A tryptophan on a short helix marks the binding site on the target, a bacterial DUF4258 domain-containing protein. Nearby lie an asparagine, several acidic residues and a nonpolar patch formed by strands. All structures and effects on binding described here are computational predictions, not measurements.

The target sequence is: MSRPDRMISSEEIEAVIWNGEVIEDYPEDRRGNSCLIWGVGEGNRVLHVVCAPKVDYLAIITAYLPDPEAWSEDFKRRKP

The starting binder is an antibody Fv: VH: QVQLQESGPGLVKPSETLSLTCTVSGFPVNRLSNHWVRQAPGKGLEWLGVIQVFGMPPYNTPFTSRLTISVDTSKNQFSLKLSSVTAADTAVYYCARDGDAALEHWGQGTLVTVSS VL: EIVLTQSPDFQSVTPKEKVTITCRASQSVTTIFHWYQQKPDQSPKLLIKHATTLVSGIPSRFSGSGSGTDFTLTINSLEAEDAATYYCQQIRRLPRTFGQGTKLEIK

The predicted pose of the binder on its target:
């Protein structure tokens, strides 16, 4: 059976956090800085994870498959 | 472009602490995960550990009792300390960092010999 | 920990021949898996990332295939400079692990 669209698992998110690249910073957040991490998940799909570092842990805000109409071919830079 | 260079003593006595520094140029040390890998003479590659983009402690590394990896963003460096060394810790030590979720950038390697 | 087992450990090869190296994972790593080349007295060099993606600047005679637990590195027409040790690596789970290596020598 062909592989349908999948939800993003917690295991994929953890892999992005450990193996990924910080591509944007969001320092204007008054309650804490957050950032966007780029990484590769199952089936070589690109994932974006937004997280905020805390004192003892990393808070996961959201994770998504980036929109190819909003992002460059490698999904690391926003389109103008 | 991106370059990594290991530095530190080439000879360490048994029971002491092995201490190495990797200097990163061409890219901020805190934007990708940084790794240490070693290779004993005539042997294969052994991953030692990682420090992730925020300088947080290693994620459940098997060497946690002897190994500390740290980052100094002001110097664009990351470091390795391995305590209580024995002859089994004699190896070439590489610093490396991720690029597109793979170890794309490697230092040249430095031999550390543990000997009396 | 995920153990990677390469085959063969050593192979003496003739230029122009097709060479196949395999790597088997003790549990699925999906495609979160890489191949490295290490020539004598040099640092490892990334060849293939994510099981199948050839790294820029690597000759097209190199290719990778596989997913899950069984992976293959192929050199379609071996050249003398390909004499090296080849390592597989998984990064699906910490600790990241390497295979034991496959050494290729020219006959």
């Amino acid at each position: 059976m062909s592989r349908p669209d999948r939800m993003i698992s917690s295991e994929e998110i953890e892999a992005v956090i450990w193996n990924g690249e910080v591509i944007e910073d969001y320092p204007e957040d008054r309650r804490g800085n957050s950032c966007l991490i780029w990484g590769v998940g199952e089936g070589n799909r690109v994932l974006h994870v937004v997280c905020a570092p805390k004192v003892d842990y990393l808070a996961i805000i959201t994770a998504y498959l980036p929109d190819p109409e909003a992002w460059s071919e490698d999904f690391k830079r926003r389109k103008p | 472009q991106v370059q990594l260079q290991e530095s530190g003593p080439g000879l360490v006595k048994p029971s002491e602490t092995l201490s190495l520094t990797c200097t990163v140029s061409g890219f901020p040390v805190n934007r990708l995960s940084n790794h240490w890998v070693r290779q004993a003479p005539g042997k294969g590659l052994e991953w030692l550990g990682v420090i992730q983009v925020f300088g947080m402690p290693p994620y459940n590394t098997p060497f946690t009792s002897r190994l500390t990896i740290s980052v100094d963003t002001s110097k664009n460096q990351f470091s390795l300390k391995l305590s209580s060394v024995t002859a089994a810790d004699t190896a070439v030590y590489y610093c490396a960092r991720d690029g597109d979720a793979a170890l794309e950038h490697w230092g040249q390697g430095t031999l550390v010999t543990v000997s009396s | 920990e995920i153990v990677l087992t390469q085959s063969p450990d050593f192979q003496s090869v003739t230029p122009k021949e097709k060479v196949t190296i395999t790597c088997r994972a003790s549990q699925s790593v999906t495609t979160i898996f890489h191949w490295y080349q290490q020539k004598p007295d040099q640092s490892p060099k990334l060849l293939i990332k994510h099981a199948t993606t050839l790294v820029s600047g690597i000759p097209s005679r190199f290719s990778g295939s596989g997913s899950g637990t069984d992976f293959t590195l192929t050199i379609n027409s071996l050249e003398a400079e390909d004499a090296a040790t080849y390592y597989c690596q998984q990064i699906r789970r910490l600790p990241r692990t390497f295979g034991q290596g496959t050494k290729l020598e020219i006959k």

Binder residues carry the prefix HC (heavy chain) or LC (light chain), and unprefixed residues belong to the target. Numbering is sequential along each chain rather than by an antibody scheme.

In the starting complex, HC Val50, HC Gln52, HC Tyr59 and LC Leu94 surround the tryptophan, Trp18. HC Phe54 covers the nonpolar patch, HC Arg31 pairs with the strand at Val22, and the light chain reaches from Glu11 to the loop around Gly43.

The first design combines LC Thr31 to Asn with LC Arg96 to Met, and it ranks lower than the start. The threonine, in CDR-L1, hydrogen-bonds to Asn44, as the arginine in CDR-L3 does to Asn19. The mutant cannot be placed reliably on the target, so its contacts offer no explanation, and the starting design is retained.

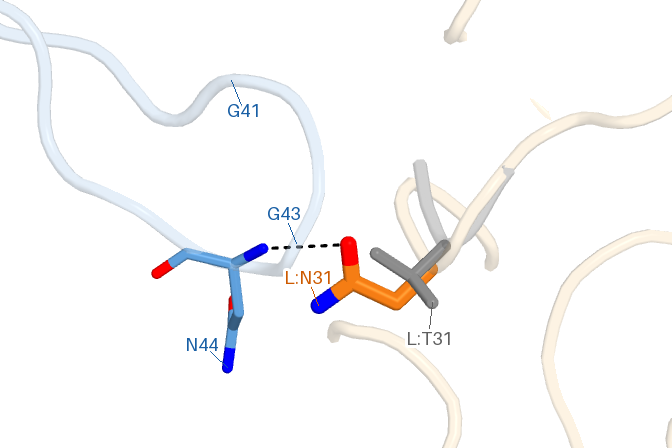
LC Thr31 to Asn is shown beside Gly41, Gly43 and Asn44, with the old side chain gray, the new one orange and the target residues blue. Here and below, any dashes link polar atoms that lie close in one sampled model; only those that persist from model to model count as bonds in the text.

Changing HC Pro57 to Thr and LC Ile32 to Tyr gives a far better predicted binder. In CDR-L1, the isoleucine only grazes Gly41, whereas the tyrosine lies against Ala15, Gly41 and Glu42. HC Thr57 makes no lasting contact, but its CDR-H2 neighbours HC Met56 and HC Pro58 now meet Trp18. The broad ring plausibly fills space between the target's helix and strand, though removing the proline may also help CDR-H2 settle. Both mutations are carried forward.

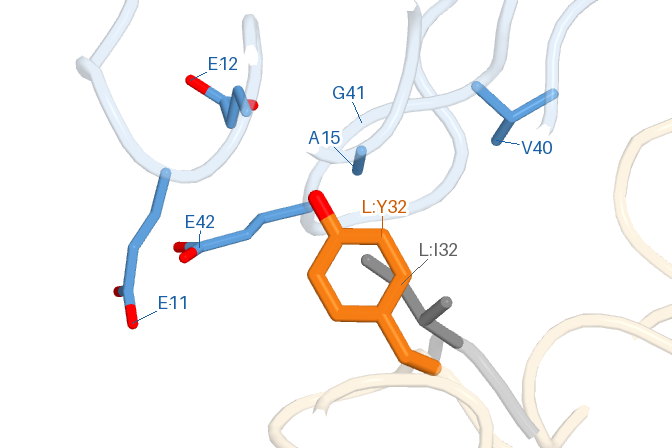
LC Ile32 to Tyr is shown with target Glu11, Glu12, Ala15 and Val40 through Glu42.

With HC Leu32 to Asn and HC Asp98 to Asn added, the design outperforms the best design so far in silico. HC Asn32 rests against Glu21 as the leucine does, but offers that acid a polar neighbour. In CDR-H3, HC Asn98 hydrogen-bonds to the backbone of Asn19, a residue the aspartate scarcely reaches. An amide can donate such a bond and brings no negative charge to an acidic surface. Either change could account for the gain, and both are kept.

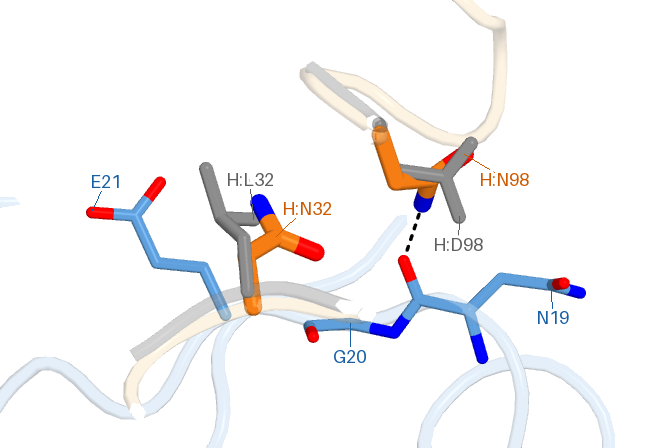
HC Leu32 to Asn and HC Asp98 to Asn are drawn with target Asn19, Gly20 and Glu21.

Mutating HC Phe27 to Lys together with LC Tyr32 to His is expected to reduce affinity. The lysine gives up the phenylalanine's contact with Glu21 and forms no salt bridge in its place. The histidine still touches Ala15 and Gly41 but loses the tyrosine's contact with Glu42, including a hydrogen bond to its backbone. Both losses may contribute, and the pair is set aside.

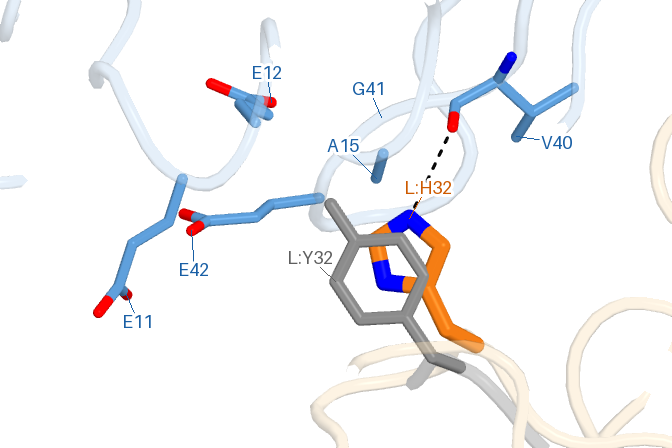
LC Tyr32 to His is shown among target Glu11, Glu12, Ala15 and Val40 through Glu42.

The single mutation HC Pro58 to Ala ranks higher and is adopted. Alanine preserves the contact with Trp18, and HC Val50 comes back against the same residue, while LC Tyr32 loses its hydrogen bond to Glu42. Without the rigid proline ring, CDR-H2 may fit more closely around the tryptophan.

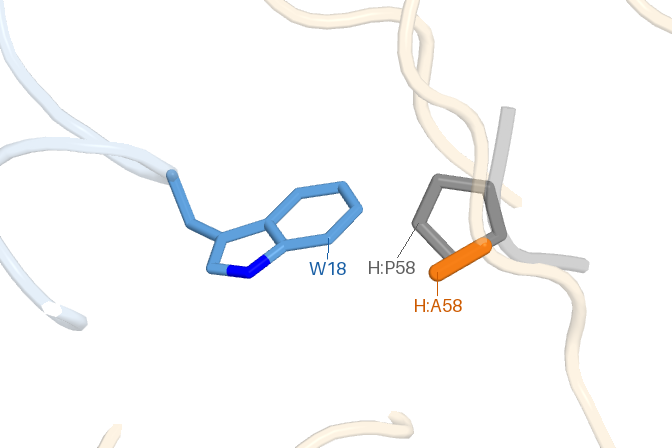
HC Pro58 to Ala is shown next to target Trp18.

A design carrying HC Ala101 to Tyr and LC Leu94 to Ile ranks about level with the best design so far. Where the CDR-H3 alanine merely brushes Asn19, the tyrosine contacts Ala15, Asn19, Gly39 and Val40 and hydrogen-bonds to the backbones of Val16 and Val40. LC Ile94 stays on Trp18. However, LC Tyr32 leaves Ala15 and LC Thr31 loses a bond to the Gly43 backbone, so the new contacts may simply replace existing ones. Neither mutation is kept.

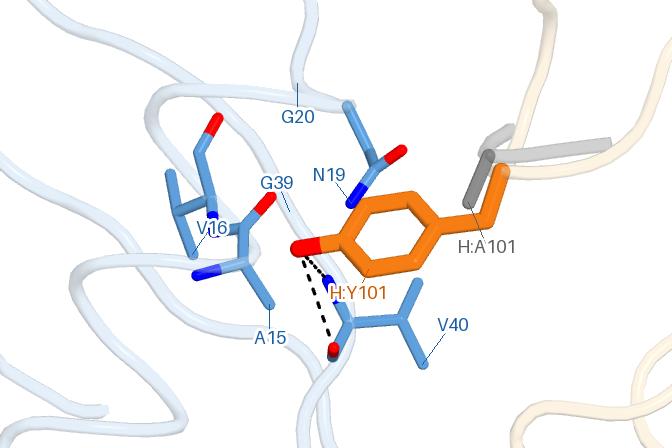
HC Ala101 to Tyr is drawn with target Ala15, Val16, Asn19, Gly20, Gly39 and Val40.

Pairing HC Arg31 to Tyr with LC Tyr32 to Arg yields a poorer predicted binder. HC Tyr31 maintains the backbone pairing of CDR-H1 with Val22 but cannot reproduce the salt bridge to Asp25. LC Arg32 gains a salt bridge to Glu42 at the expense of the ring's packing across Ala15, Gly41 and Glu42. The new charge pair apparently does not repay the combined losses, and the design is dropped.

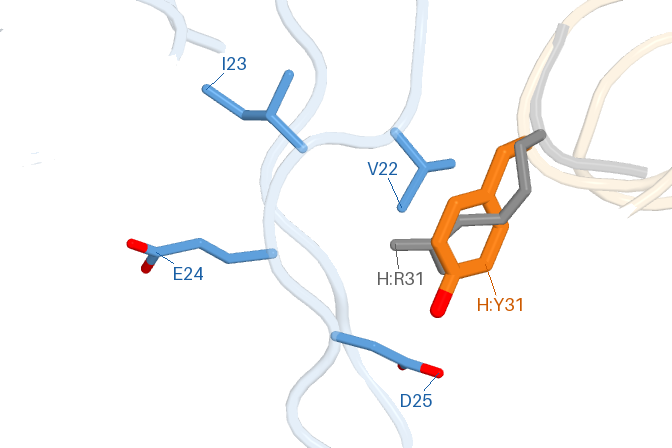
HC Arg31 to Tyr is shown along target Val22, Ile23, Glu24 and Asp25.

The design with HC Phe54 to Tyr and LC Arg92 to His is inferior by the score. The CDR-H2 phenylalanine contacts Cys35, Ile37, Cys51, Pro53 and Leu58, of which the tyrosine retains only Cys35 and Pro53, perhaps because its hydroxyl is poorly accommodated in a nonpolar patch. The histidine in CDR-L3 also forfeits a salt bridge to Glu11, so the cost cannot be assigned to one mutation. Both are discarded.

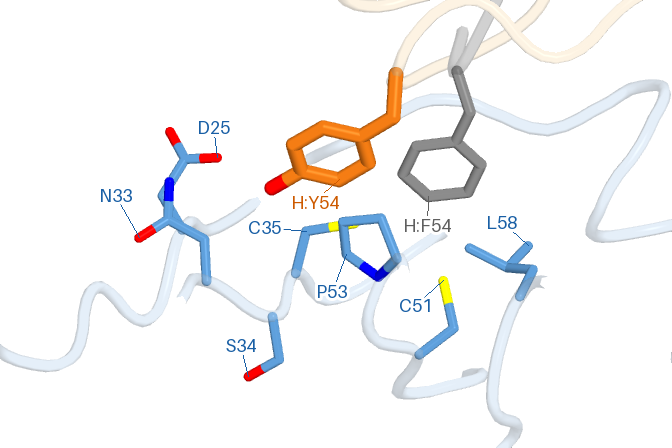
HC Phe54 to Tyr is shown with target residues including Cys35, Cys51, Pro53 and Leu58.

On its own, LC Tyr32 to Phe leaves predicted affinity essentially unchanged. Phenylalanine covers Ala15, Gly41 and Glu42 just as tyrosine does, which suggests that the ring matters here and the hydroxyl adds little. The tyrosine remains in place.

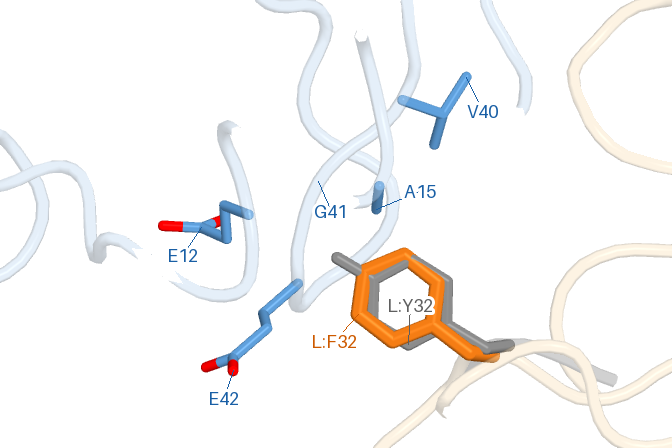
LC Tyr32 to Phe is drawn against target Glu12, Ala15 and Val40 through Glu42.

At the adjacent position, LC Thr31 to Val underperforms in silico. Threonine hydrogen-bonds to Asn44 and the backbone of Gly43, whereas valine makes only glancing contact with Gly43. Because the two side chains are nearly the same shape, the comparison points to the hydroxyl as the useful feature beside this polar loop. Threonine is retained.

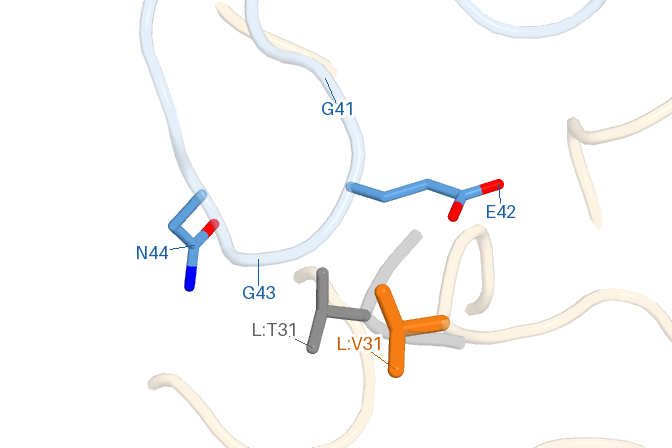
LC Thr31 to Val is shown beside target Gly41, Glu42, Gly43 and Asn44.

Changing HC Phe54 to Leu makes little difference to the ranking. Leucine keeps only the contact with Leu58, withdrawing from Cys35, Ile37, Cys51 and Pro53. The contacts do not explain why this costs so little, although the side chain does remain nonpolar. The best design so far keeps its phenylalanine.

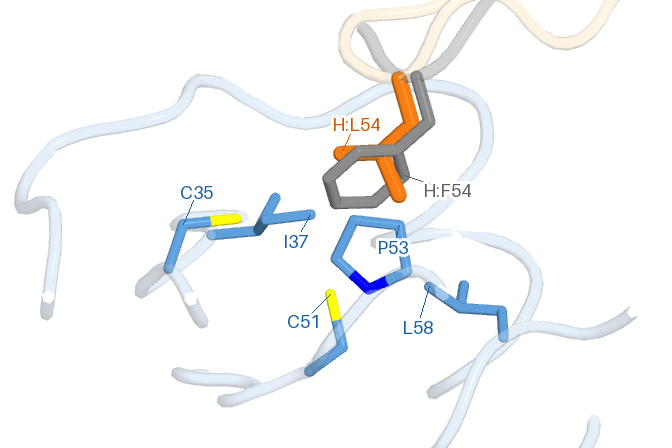
HC Phe54 to Leu is shown with target Cys35, Ile37, Cys51, Pro53 and Leu58.

The design bearing HC Asn32 to Tyr is a comparable predicted binder. The tyrosine stays against Glu21 and adds a hydrogen bond to it, and HC Ser33 bonds to the backbone of Trp18, but LC Thr31 loses its bond to Asn44. These changes may offset one another, and the mutation is not taken up.

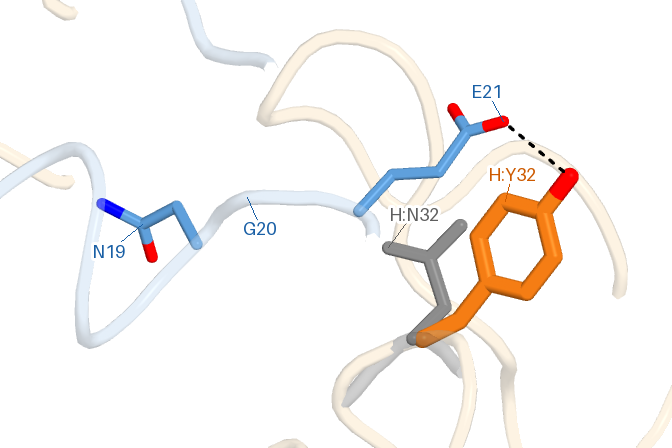
HC Asn32 to Tyr is drawn near target Asn19, Gly20 and Glu21.

In CDR-L2, LC His50 to Tyr is roughly equivalent by the score. Either ring lies against Val40 and Asn44. The hydrogen bonds to Asn44 from this position and from LC Thr31 disappear, while HC Ser33 again bonds to the Trp18 backbone, suggesting that individual bonds to Asn44 are replaceable. The histidine stays.

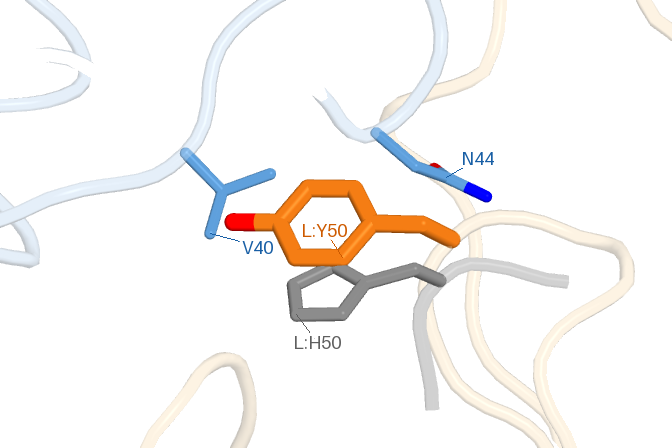
LC His50 to Tyr is shown with target Val40 and Asn44.

Introducing LC Tyr32 to His alongside LC Arg92 to Asn produces a design that ranks lower. The histidine trades the tyrosine's packing for a hydrogen bond to the Val40 backbone, and the asparagine, lacking the salt bridge to Glu11, makes no consistent contact. LC Thr30 and LC Thr31 also lose their holds on Glu42 and Gly43, respectively. A general loosening of CDR-L1 is a plausible cause, and neither mutation is carried forward.

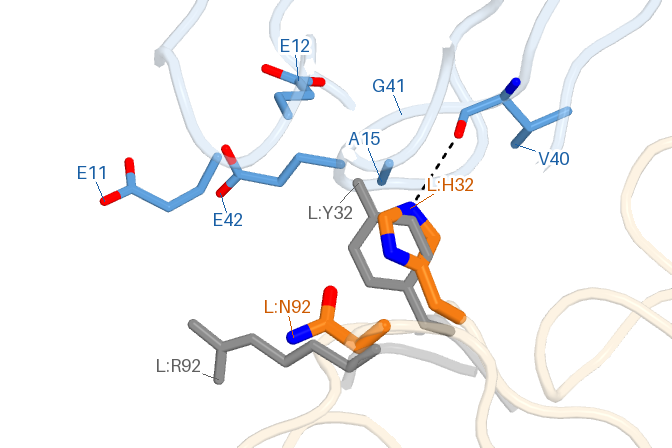
LC Tyr32 to His and LC Arg92 to Asn are drawn with target Glu11, Glu12, Ala15 and Val40 through Glu42.

Together, HC Gln52 to Asn and LC Arg96 to Glu are expected to enhance affinity. The shorter amide keeps the glutamine's contact with Trp18 and its hydrogen bond to the Ile17 backbone. Around it, HC Phe54 reaches Ile17, HC Asn32 bonds to Glu21 and HC Ser33 bonds to the Trp18 backbone. The glutamate loses the arginine's bond to Asn19, and LC Arg92 and LC Arg93 both release Glu11. Closer seating of the heavy chain may outweigh these losses, although neither mutation is tested alone. Both are kept.

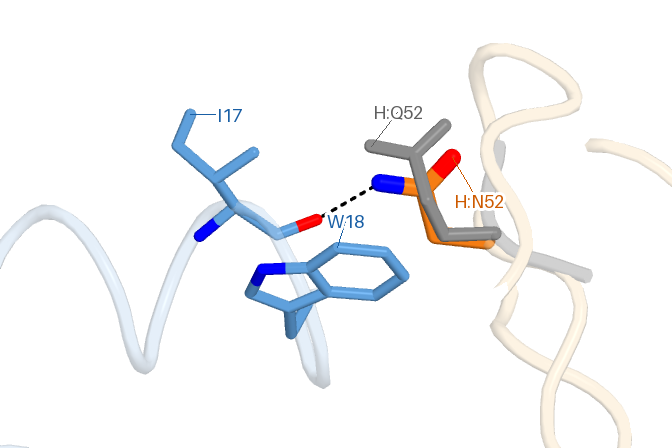
HC Gln52 to Asn is shown beside target Ile17 and Trp18.

This design is the best of the series, ranking far higher than the start with a confidently predicted interface. It carries HC Asn32, HC Asn52, HC Thr57, HC Ala58, HC Asn98, LC Tyr32 and LC Glu96.

Its sequence is: VH: QVQLQESGPGLVKPSETLSLTCTVSGFPVNRNSNHWVRQAPGKGLEWLGVINVFGMTAYNTPFTSRLTISVDTSKNQFSLKLSSVTAADTAVYYCARNGDAALEHWGQGTLVTVSS VL: EIVLTQSPDFQSVTPKEKVTITCRASQSVTTYFHWYQQKPDQSPKLLIKHATTLVSGIPSRFSGSGSGTDFTLTINSLEAEDAATYYCQQIRRLPETFGQGTKLEIK

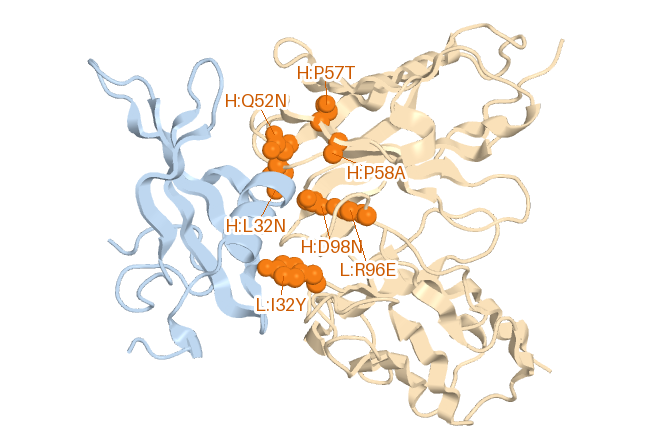
The whole final complex is shown with the target pale blue, the binder pale orange and the side chains that differ from the start as orange spheres.

Against this target, the predictions favor a binder that encloses Trp18 with nonpolar side chains, here HC Val50, HC Met56, HC Ala58 and LC Leu94. Small, neutral polar residues at HC 33, HC 52 and HC 98 complement them by bonding to the backbone from Ile17 to Asn19. LC 32 is best served by tyrosine or phenylalanine across Ala15, Gly41 and Glu42, and LC 31 by threonine beside Gly43. HC 54 accepts phenylalanine or leucine at the nonpolar patch, while HC Arg31 and HC Asp100 supply salt bridges to Asp25 and Lys76.

The predictions disfavor valine at LC 31. On the weaker evidence of paired mutations, they also argue against histidine or arginine at LC 32 and tyrosine at HC 31 or HC 54. Both designs replacing LC Arg92 rank lower, yet the best design lacks its salt bridge to Glu11, so that bond appears dispensable. Tyrosine at HC 32 or HC 101 adds interactions without predicted benefit, so a new contact is best judged together with whatever it displaces.